# Nanobody design against a Streptomyces pentapeptide repeat-containing protein

Target sequence: MPDSQEAAEALDRWAAGVDPLLDVAGMNLSRVDLSGSELANSLLSQAILHEAKLIKVDLYRSHLEGADFTGADLSGSTLVKSVLDHAVLRGANLNRVNLGSAEVSLVDARGASFRSAQLDGASFFDCQLQGADLSGASAQDTAFEVTMDEGTVVTGFNGVVFGPAKVVDEDGVRELDGPELQDWLNRRGAQVNVR

Starting nanobody, numbered sequentially rather than by an antibody scheme: QVQLQESGGGLVQAGGSLRLSCTYSGQSDYPYAVGWFRQAPGKERETVATIGGSLGRTQYADAVKGRFTISRDNAKDTVYLEMNSLKPEDTAVYYCASVRRVLGRVYVLNWGQGTQVTVSS

Predicted structure:
């Protein structure tokens, strides 16, 4: 159970069928362990989830706008068709997550891990991926308008993505698209087509 | 809300196999988590197996591990329980149900009507 009485009561009411919809929007769920839970269609907008354990959680079509997942473990979870606009994923573990068709705009994912994640059909707009790890992630028809730097790992990142993206290095910020973005990613170990 | 209807029960000899089906309707766009439960004469209803919605994660009671398989076909809105190596102890009314799996617990939201499985020696 979460430490917050408000959040614990919301979970209990929803689990028992009293509330048809789980609504913990704006509530503090830091360090909660909800691993293995079926939380589809839930409202977690603006929830505070610092260091939460959300391993193999079903968050299908959940509302996560502005939620703060700093340091959270979401590994193996599904976030298919979820909305993460304005969420914070700093240092979060999203290894093996399914983000298929998710809306991911204005997200701070610096230092987050997406190793072997499935990103098919997701829309990443204005996302911060400096220092993020995309090793082995797959993306089919994924909008990839992100900011990256030398710390961003793209080894084995594969599929079809749409730019433009920004690359930050010692010489400044470059906006890359098409063949230039494709070359930048693939020289660094990705296997992507940029369209 | 979700309505569930079981089929496939019957009489079978020990060592035999049956496949139960649970068709659900009244759903949203989201596949519900579903469980199979059973109630033997004189006993309380118990969980047999559950399967998650989107992730499809399965869980089994110890008594049926390795013999029973839960699966789903979302195109047909159906969950199956394949029961192999059946024993007389598996004799029960089997129910499917829509469930929530949270905090390591299974909460039943809606029950089906039940189907009898009888395993003769």

All structures and outcomes here were computed from predictions of the binding interface, not measured.

## Round 1: tyrosine 30 to phenylalanine, arginine 100 to lysine

The binder's Tyr30, in CDR1, lay against the target's Ala40 and Tyr60. Arg100, in CDR3, rested on the target's Trp14 and Ala15 and hydrogen-bonded to the backbone of Trp14 and Pro20.

Judged against the starting design, then the current lead, the pair conferred greatly diminished predicted binding. No reliable pose emerged. Lysine offers fewer hydrogen-bond donors than arginine, and phenylalanine lacks tyrosine's hydroxyl, so either could have contributed.

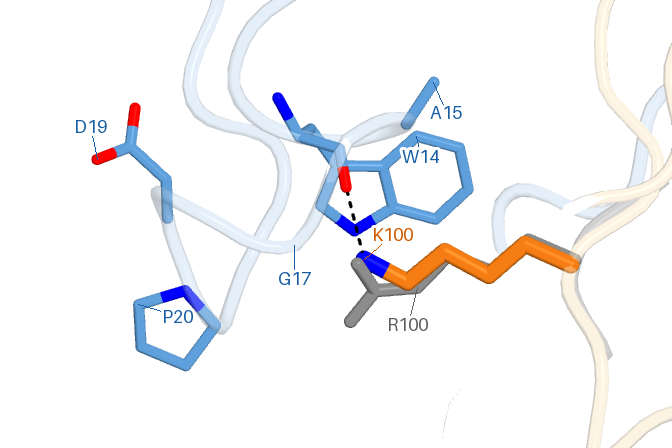
Arginine 100 to lysine near the target's Trp14, Ala15 and Pro20, with the old side chain gray, the new orange and target residues blue. Each close-up shows one of several predicted models, with close polar atoms joined by dashes; only those that persist from model to model count as bonds in the text.

## Round 2: aspartate 29 to glutamine, tyrosine 107 to glycine

Asp29 in CDR1 formed a salt bridge with the target's Arg61, and Tyr107 in CDR3 covered the target's Ala15.

The variant was predicted to bind worse than the current lead. Its placement was uncertain, and the lost charge and lost ring were both plausible causes.

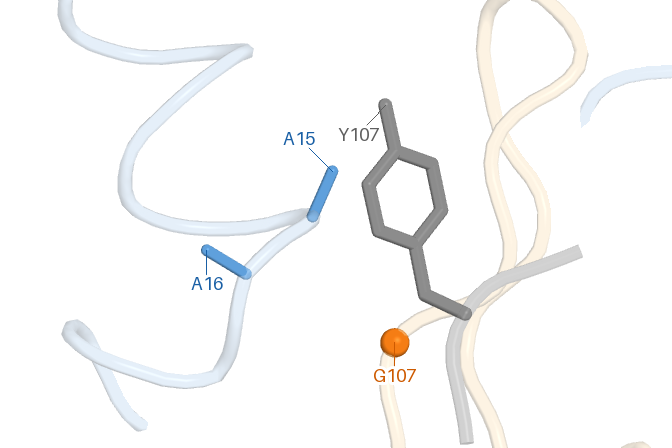
Tyrosine 107 to glycine near the target's Ala15 and Ala16.

## Round 3: tyrosine 107 to isoleucine

This round changed only Tyr107, the ring over the target's Ala15.

Relative to the current lead, isoleucine weakened the predicted association. The pose was again unreliable, but a flat ring may cover this helix surface better than a short, branched side chain.

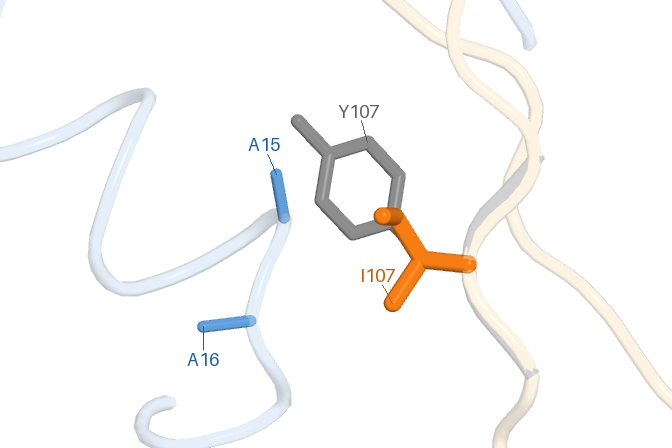
Tyrosine 107 to isoleucine near the target's Ala15 and Ala16.

## Round 4: serine 54 to glycine, leucine 103 to isoleucine

Ser54 in CDR2 made a backbone hydrogen bond with the target's Asp58. Leu103 in CDR3 made one with the target's Ser37 and touched Met1 and Leu34.

Judged against the current lead, the changes diminished predicted binding. Without a trustworthy pose, contacts could not explain why.

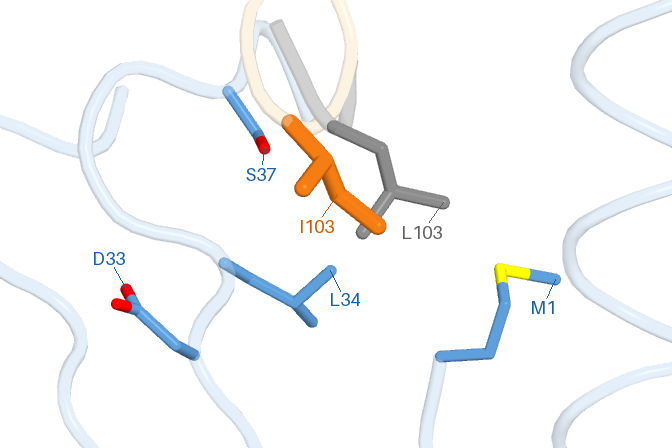
Leucine 103 to isoleucine near the target's Met1, Leu34 and Ser37.

## Round 5: serine 54 to arginine, leucine 103 to glycine

The same binder residues were changed: Ser54 beside the target's Asp58, and Leu103 beside its Met1, Leu34 and Ser37.

This variant was predicted to bind better and became the current lead. Arg54 formed a salt bridge with the target's Asp58 and lay along Tyr60, while Gly103 kept the backbone bond to Ser37. The binder's Arg57 gained a hydrogen bond to the target's Gly76 backbone, and its Val102 left Ser37. The new charge pair was a plausible reason, though neither change was tested alone.

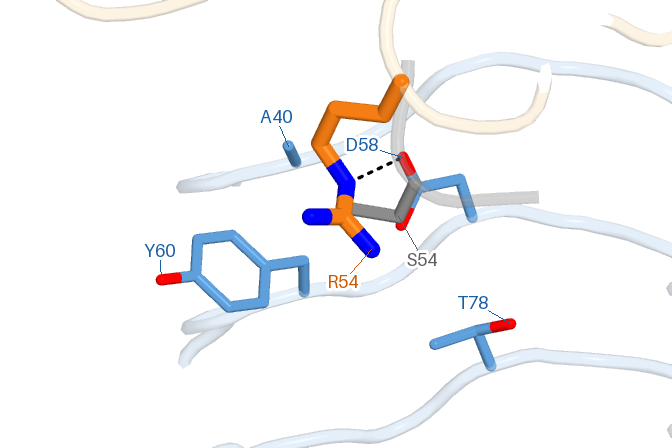
Serine 54 to arginine near the target's Asp58 and Tyr60.

## Round 6: tyrosine 30 to arginine, arginine 100 to glycine

Tyr30 now touched and hydrogen-bonded to the target's Asn41. Arg100 still sat on the target's Trp14 and Ala15, bonding to the backbone of Trp14, Asp19 and Pro20.

Relative to the current lead, the changes greatly weakened the predicted association, leaving no dependable pose. Losing arginine's hydrogen bonds was a likely cause, although the change at 30 may also have mattered.

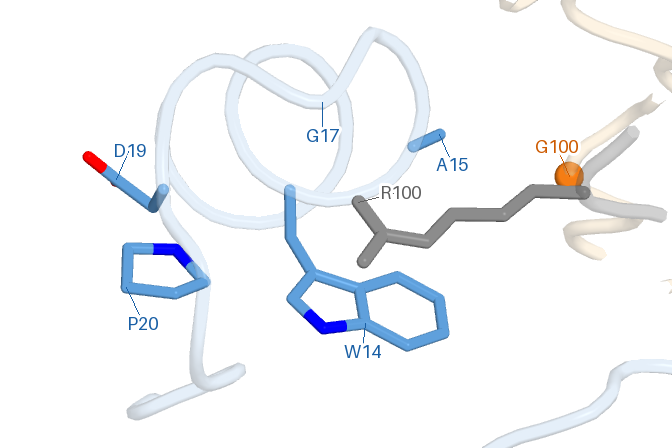
Arginine 100 to glycine near the target's Trp14, Asp19 and Pro20.

## Round 7: glycine 52 to asparagine

Gly52 in CDR2 only grazed the target's Glu38.

Judged against the current lead, asparagine conferred diminished predicted binding. It pressed against Glu38, and the binder's Arg101 lost its salt bridge to that residue. The added side chain apparently disturbed a more valuable interaction.

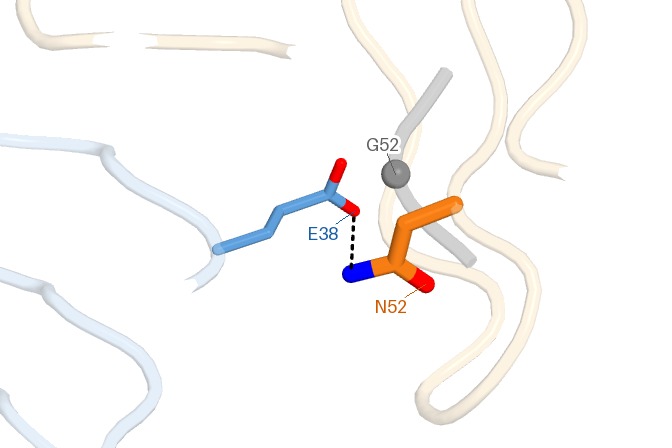
Glycine 52 to asparagine beside the target's Glu38.

## Round 8: valine 102 to leucine

Val102 in CDR3 rested on the target's Trp14.

The leucine variant was predicted to bind better and replaced the current lead. Leu102 reached the target's Leu11 and Leu34 as well as Trp14, probably filling this hydrophobic patch more fully. The gain came even though the binder's Arg100 lost its bond to the target's Pro20.

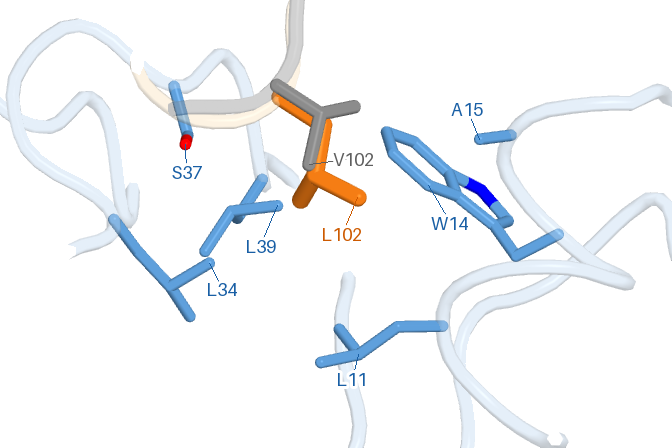
Valine 102 to leucine among the target's Leu11, Trp14 and Leu34.

## Round 9: glycine 53 to glutamate, leucine 102 to valine

Gly53 in CDR2 brushed the target's Glu38, and Leu102 touched the target's Leu11, Trp14 and Leu34.

Relative to the current lead, the pair left the predicted association about the same and was not kept. Glu53 found no stable partner, and Val102 touched only Trp14. The binder's Arg101 traded its backbone bond with the target's Glu38 for one with Ser37, which Gly103 released. The binder's Tyr30 and Arg100 both gained contact with the target's Pro20, perhaps offsetting the losses.

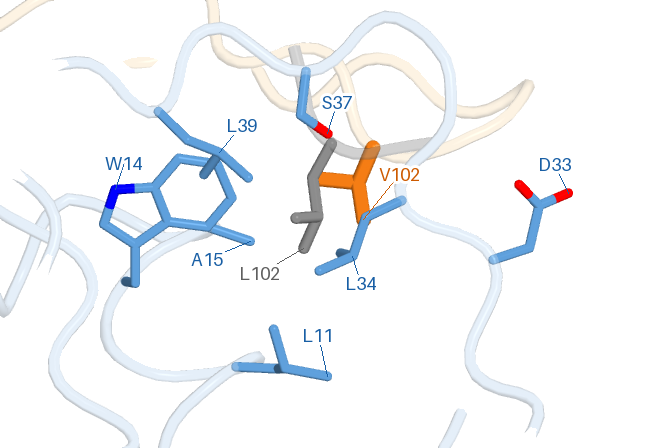
Leucine 102 to valine among the target's Leu11, Trp14 and Leu34.

## Round 10: glycine 53 and arginine 54 to phenylalanine

Gly53 lay just within reach of the target's Glu38, while Arg54 paired with the target's Asp58 and leaned on Tyr60.

Judged against the current lead, the two rings greatly diminished predicted binding. No credible pose was found. Losing the salt bridge, or putting hydrophobic bulk beside acidic residues, could have been responsible.

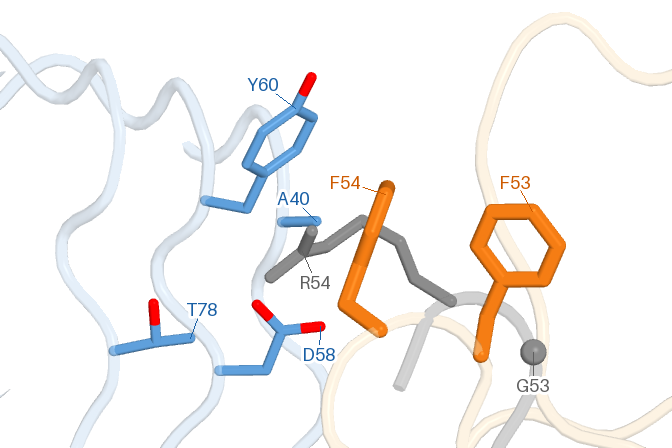
Glycine 53 and arginine 54 to phenylalanine near the target's Asp58 and Tyr60.

## Round 11: arginine 100 to lysine, glycine 103 to glutamate

Arg100 lay on the target's Trp14 and Ala15 and bonded to the backbone of Trp14 and Asp19. Gly103 made its backbone bond with the target's Ser37.

The variant was predicted to bind far worse than the current lead. Lys100 kept the Trp14 and Ala15 contacts but lost Asp19, suggesting that charge alone could not replace arginine. Glu103 retained the Ser37 bond but placed a charge against the target's hydrophobic Leu34, and the binder's Leu102 left Trp14. Either change could have been costly.

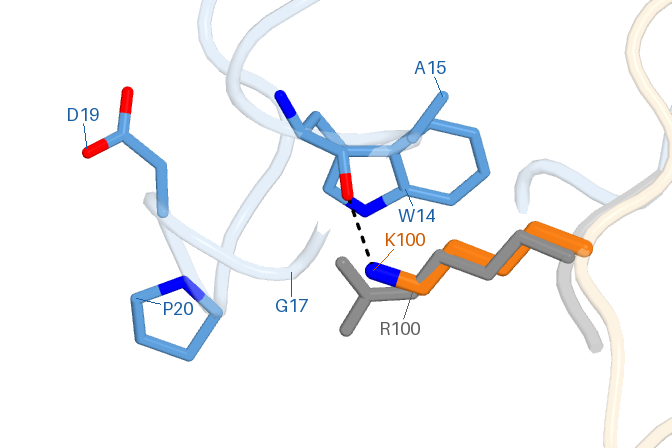
Arginine 100 to lysine near the target's Trp14, Ala15 and Asp19.

## Round 12: leucine 109 to phenylalanine

Leu109 in CDR3 lightly touched the target's Ala15, Ala16 and Gly17.

Relative to the current lead, phenylalanine weakened the predicted association. The ring skimmed only Ala16, and such marginal contacts did not clearly explain the decline.

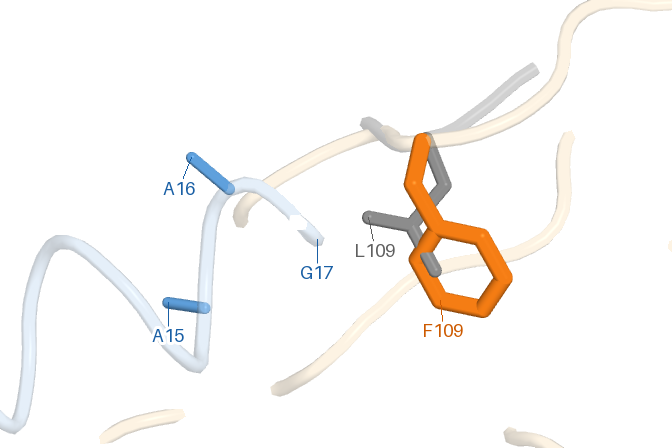
Leucine 109 to phenylalanine near the target's Ala15, Ala16 and Gly17.

## Round 13: alanine 33 to serine, arginine 105 to glycine

Ala33 in CDR1 scarcely reached the target's Glu38, and Arg105 in CDR3 had no lasting target contact.

Judged against the current lead, the pair conferred improved predicted binding, and both changes were carried forward. Ser33 hydrogen-bonded to Glu38, and the binder's Arg100 regained the target's Pro20 backbone. A small hydroxyl suits a neighboring carboxylate, but Gly105, although it had no stable contact, may have helped by altering the loop.

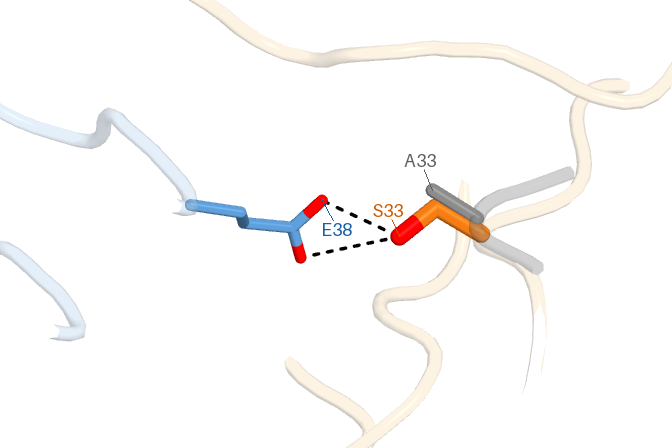
Alanine 33 to serine beside the target's Glu38.

## Round 14: glycine 103 to tyrosine

Gly103 contributed only its backbone bond with the target's Ser37.

The tyrosine variant was predicted to bind worse than the current lead. Tyr103 kept that bond and touched the target's Met1, Pro2, Leu11 and Leu34, but the binder's Leu102 lost Leu34. The ring seemed to compete with its neighbor for the same patch.

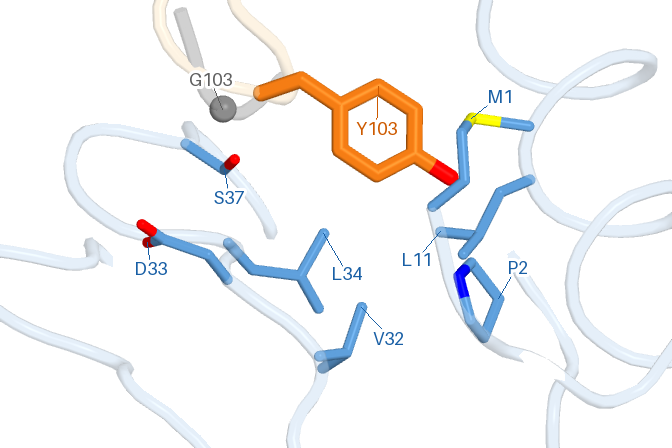
Glycine 103 to tyrosine near the target's Met1, Pro2, Leu11 and Leu34.

## Round 15: arginine 100 to tryptophan

Arg100 rested on the target's Trp14 and Ala15, bonding to the backbone of Trp14, Asp19 and Pro20.

Relative to the current lead, this single change greatly weakened the predicted association, and no reliable pose remained. A rigid indole presumably could not reproduce arginine's fan of hydrogen bonds to backbone carbonyls.

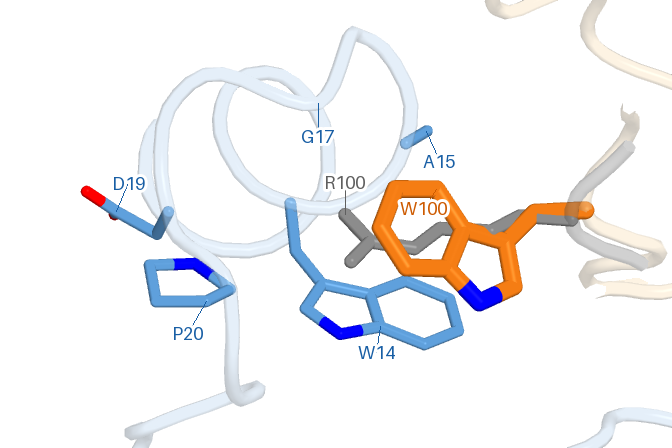
Arginine 100 to tryptophan near the target's Trp14, Asp19 and Pro20.

## Round 16: tyrosine 32 to lysine, valine 108 to proline

Neither Tyr32 in CDR1 nor Val108 in CDR3 touched the target consistently.

Judged against the current lead, the pair made essentially no difference to predicted binding and was not kept. The new residues also lacked stable contacts, which probably explained the tolerance.

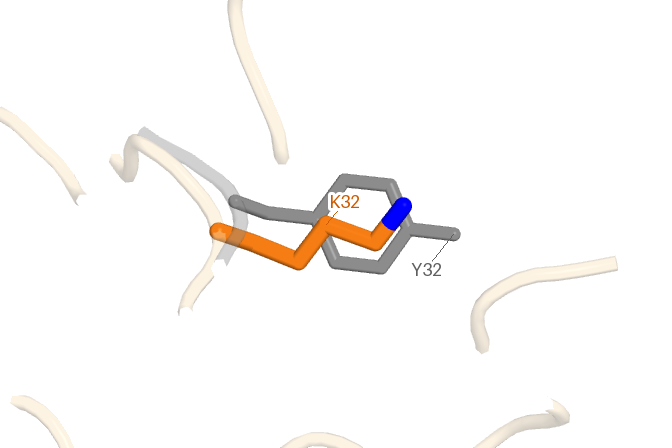
Tyrosine 32 to lysine, with no target residue close enough to draw.

## Round 17: tyrosine 32 to lysine, arginine 57 to methionine

Tyr32 had no regular target partner. Arg57 in CDR2 lay against the target's Lys56 and hydrogen-bonded to the backbone of Lys56 and Gly76.

The variant was predicted to bind worse than the current lead. Met57 touched the target's Gly36 and Lys56 but lost the hydrogen bonds. New contacts from the binder's Gly53, Leu55 and Leu102, to the target's Glu38, Lys56 and Ala15 respectively, did not compensate. Since Lys32 had been tolerated in round 16, methionine was the likelier cause.

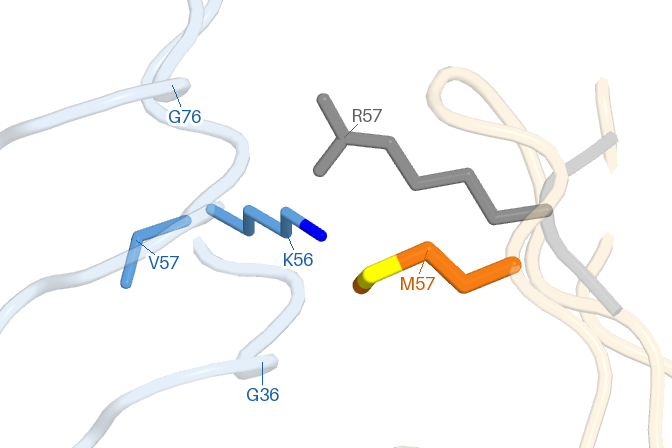
Arginine 57 to methionine near the target's Gly36, Lys56 and Gly76.

## The final design

The best design came from round 13 and carried Ser33, Arg54, Leu102, Gly103 and Gly105. It was predicted to bind far better than the start, with moderate confidence in its modelled interface.

Final sequence: QVQLQESGGGLVQAGGSLRLSCTYSGQSDYPYSVGWFRQAPGKERETVATIGGRLGRTQYADAVKGRFTISRDNAKDTVYLEMNSLKPEDTAVYYCASVRRLGGGVYVLNWGQGTQVTVSS

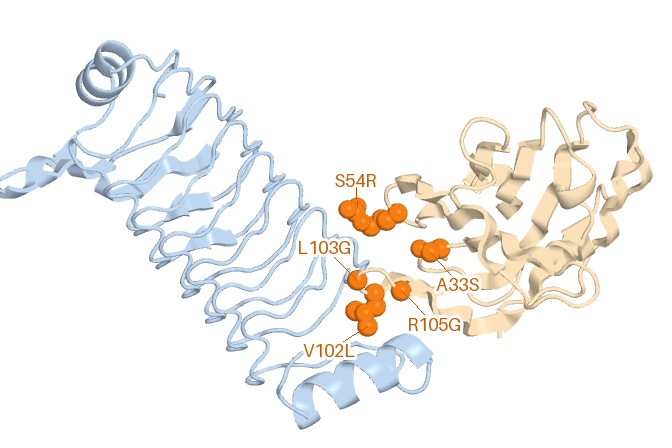
The final complex, with the target pale blue, the binder pale orange and the changed side chains as orange spheres.

## What this target wants

The predictions favored arginine at binder position 100, bonding to the target's Trp14, Asp19 and Pro20 backbone. Every variant replacing it fared far worse. They also favored leucine at 102 for the target's Leu11, Trp14 and Leu34 patch, glycine at 103 bonding to Ser37, and tyrosine at 107 over Ala15.

On the polar surface, the favored design met the target's Glu38 with Arg101 and Ser33, its Asp58 and Tyr60 with Arg54, and its Lys56 and Gly76 backbone with Arg57. The binder's Tyr30 rested on the target's Ala40. Support for positions 30, 33, 54 and 57 came only from paired changes.

The predictions disfavored asparagine at binder position 52, tyrosine at 103, phenylalanine at 109, and paired rings at 53 and 54. Extra contacts tended not to help when they displaced existing ones.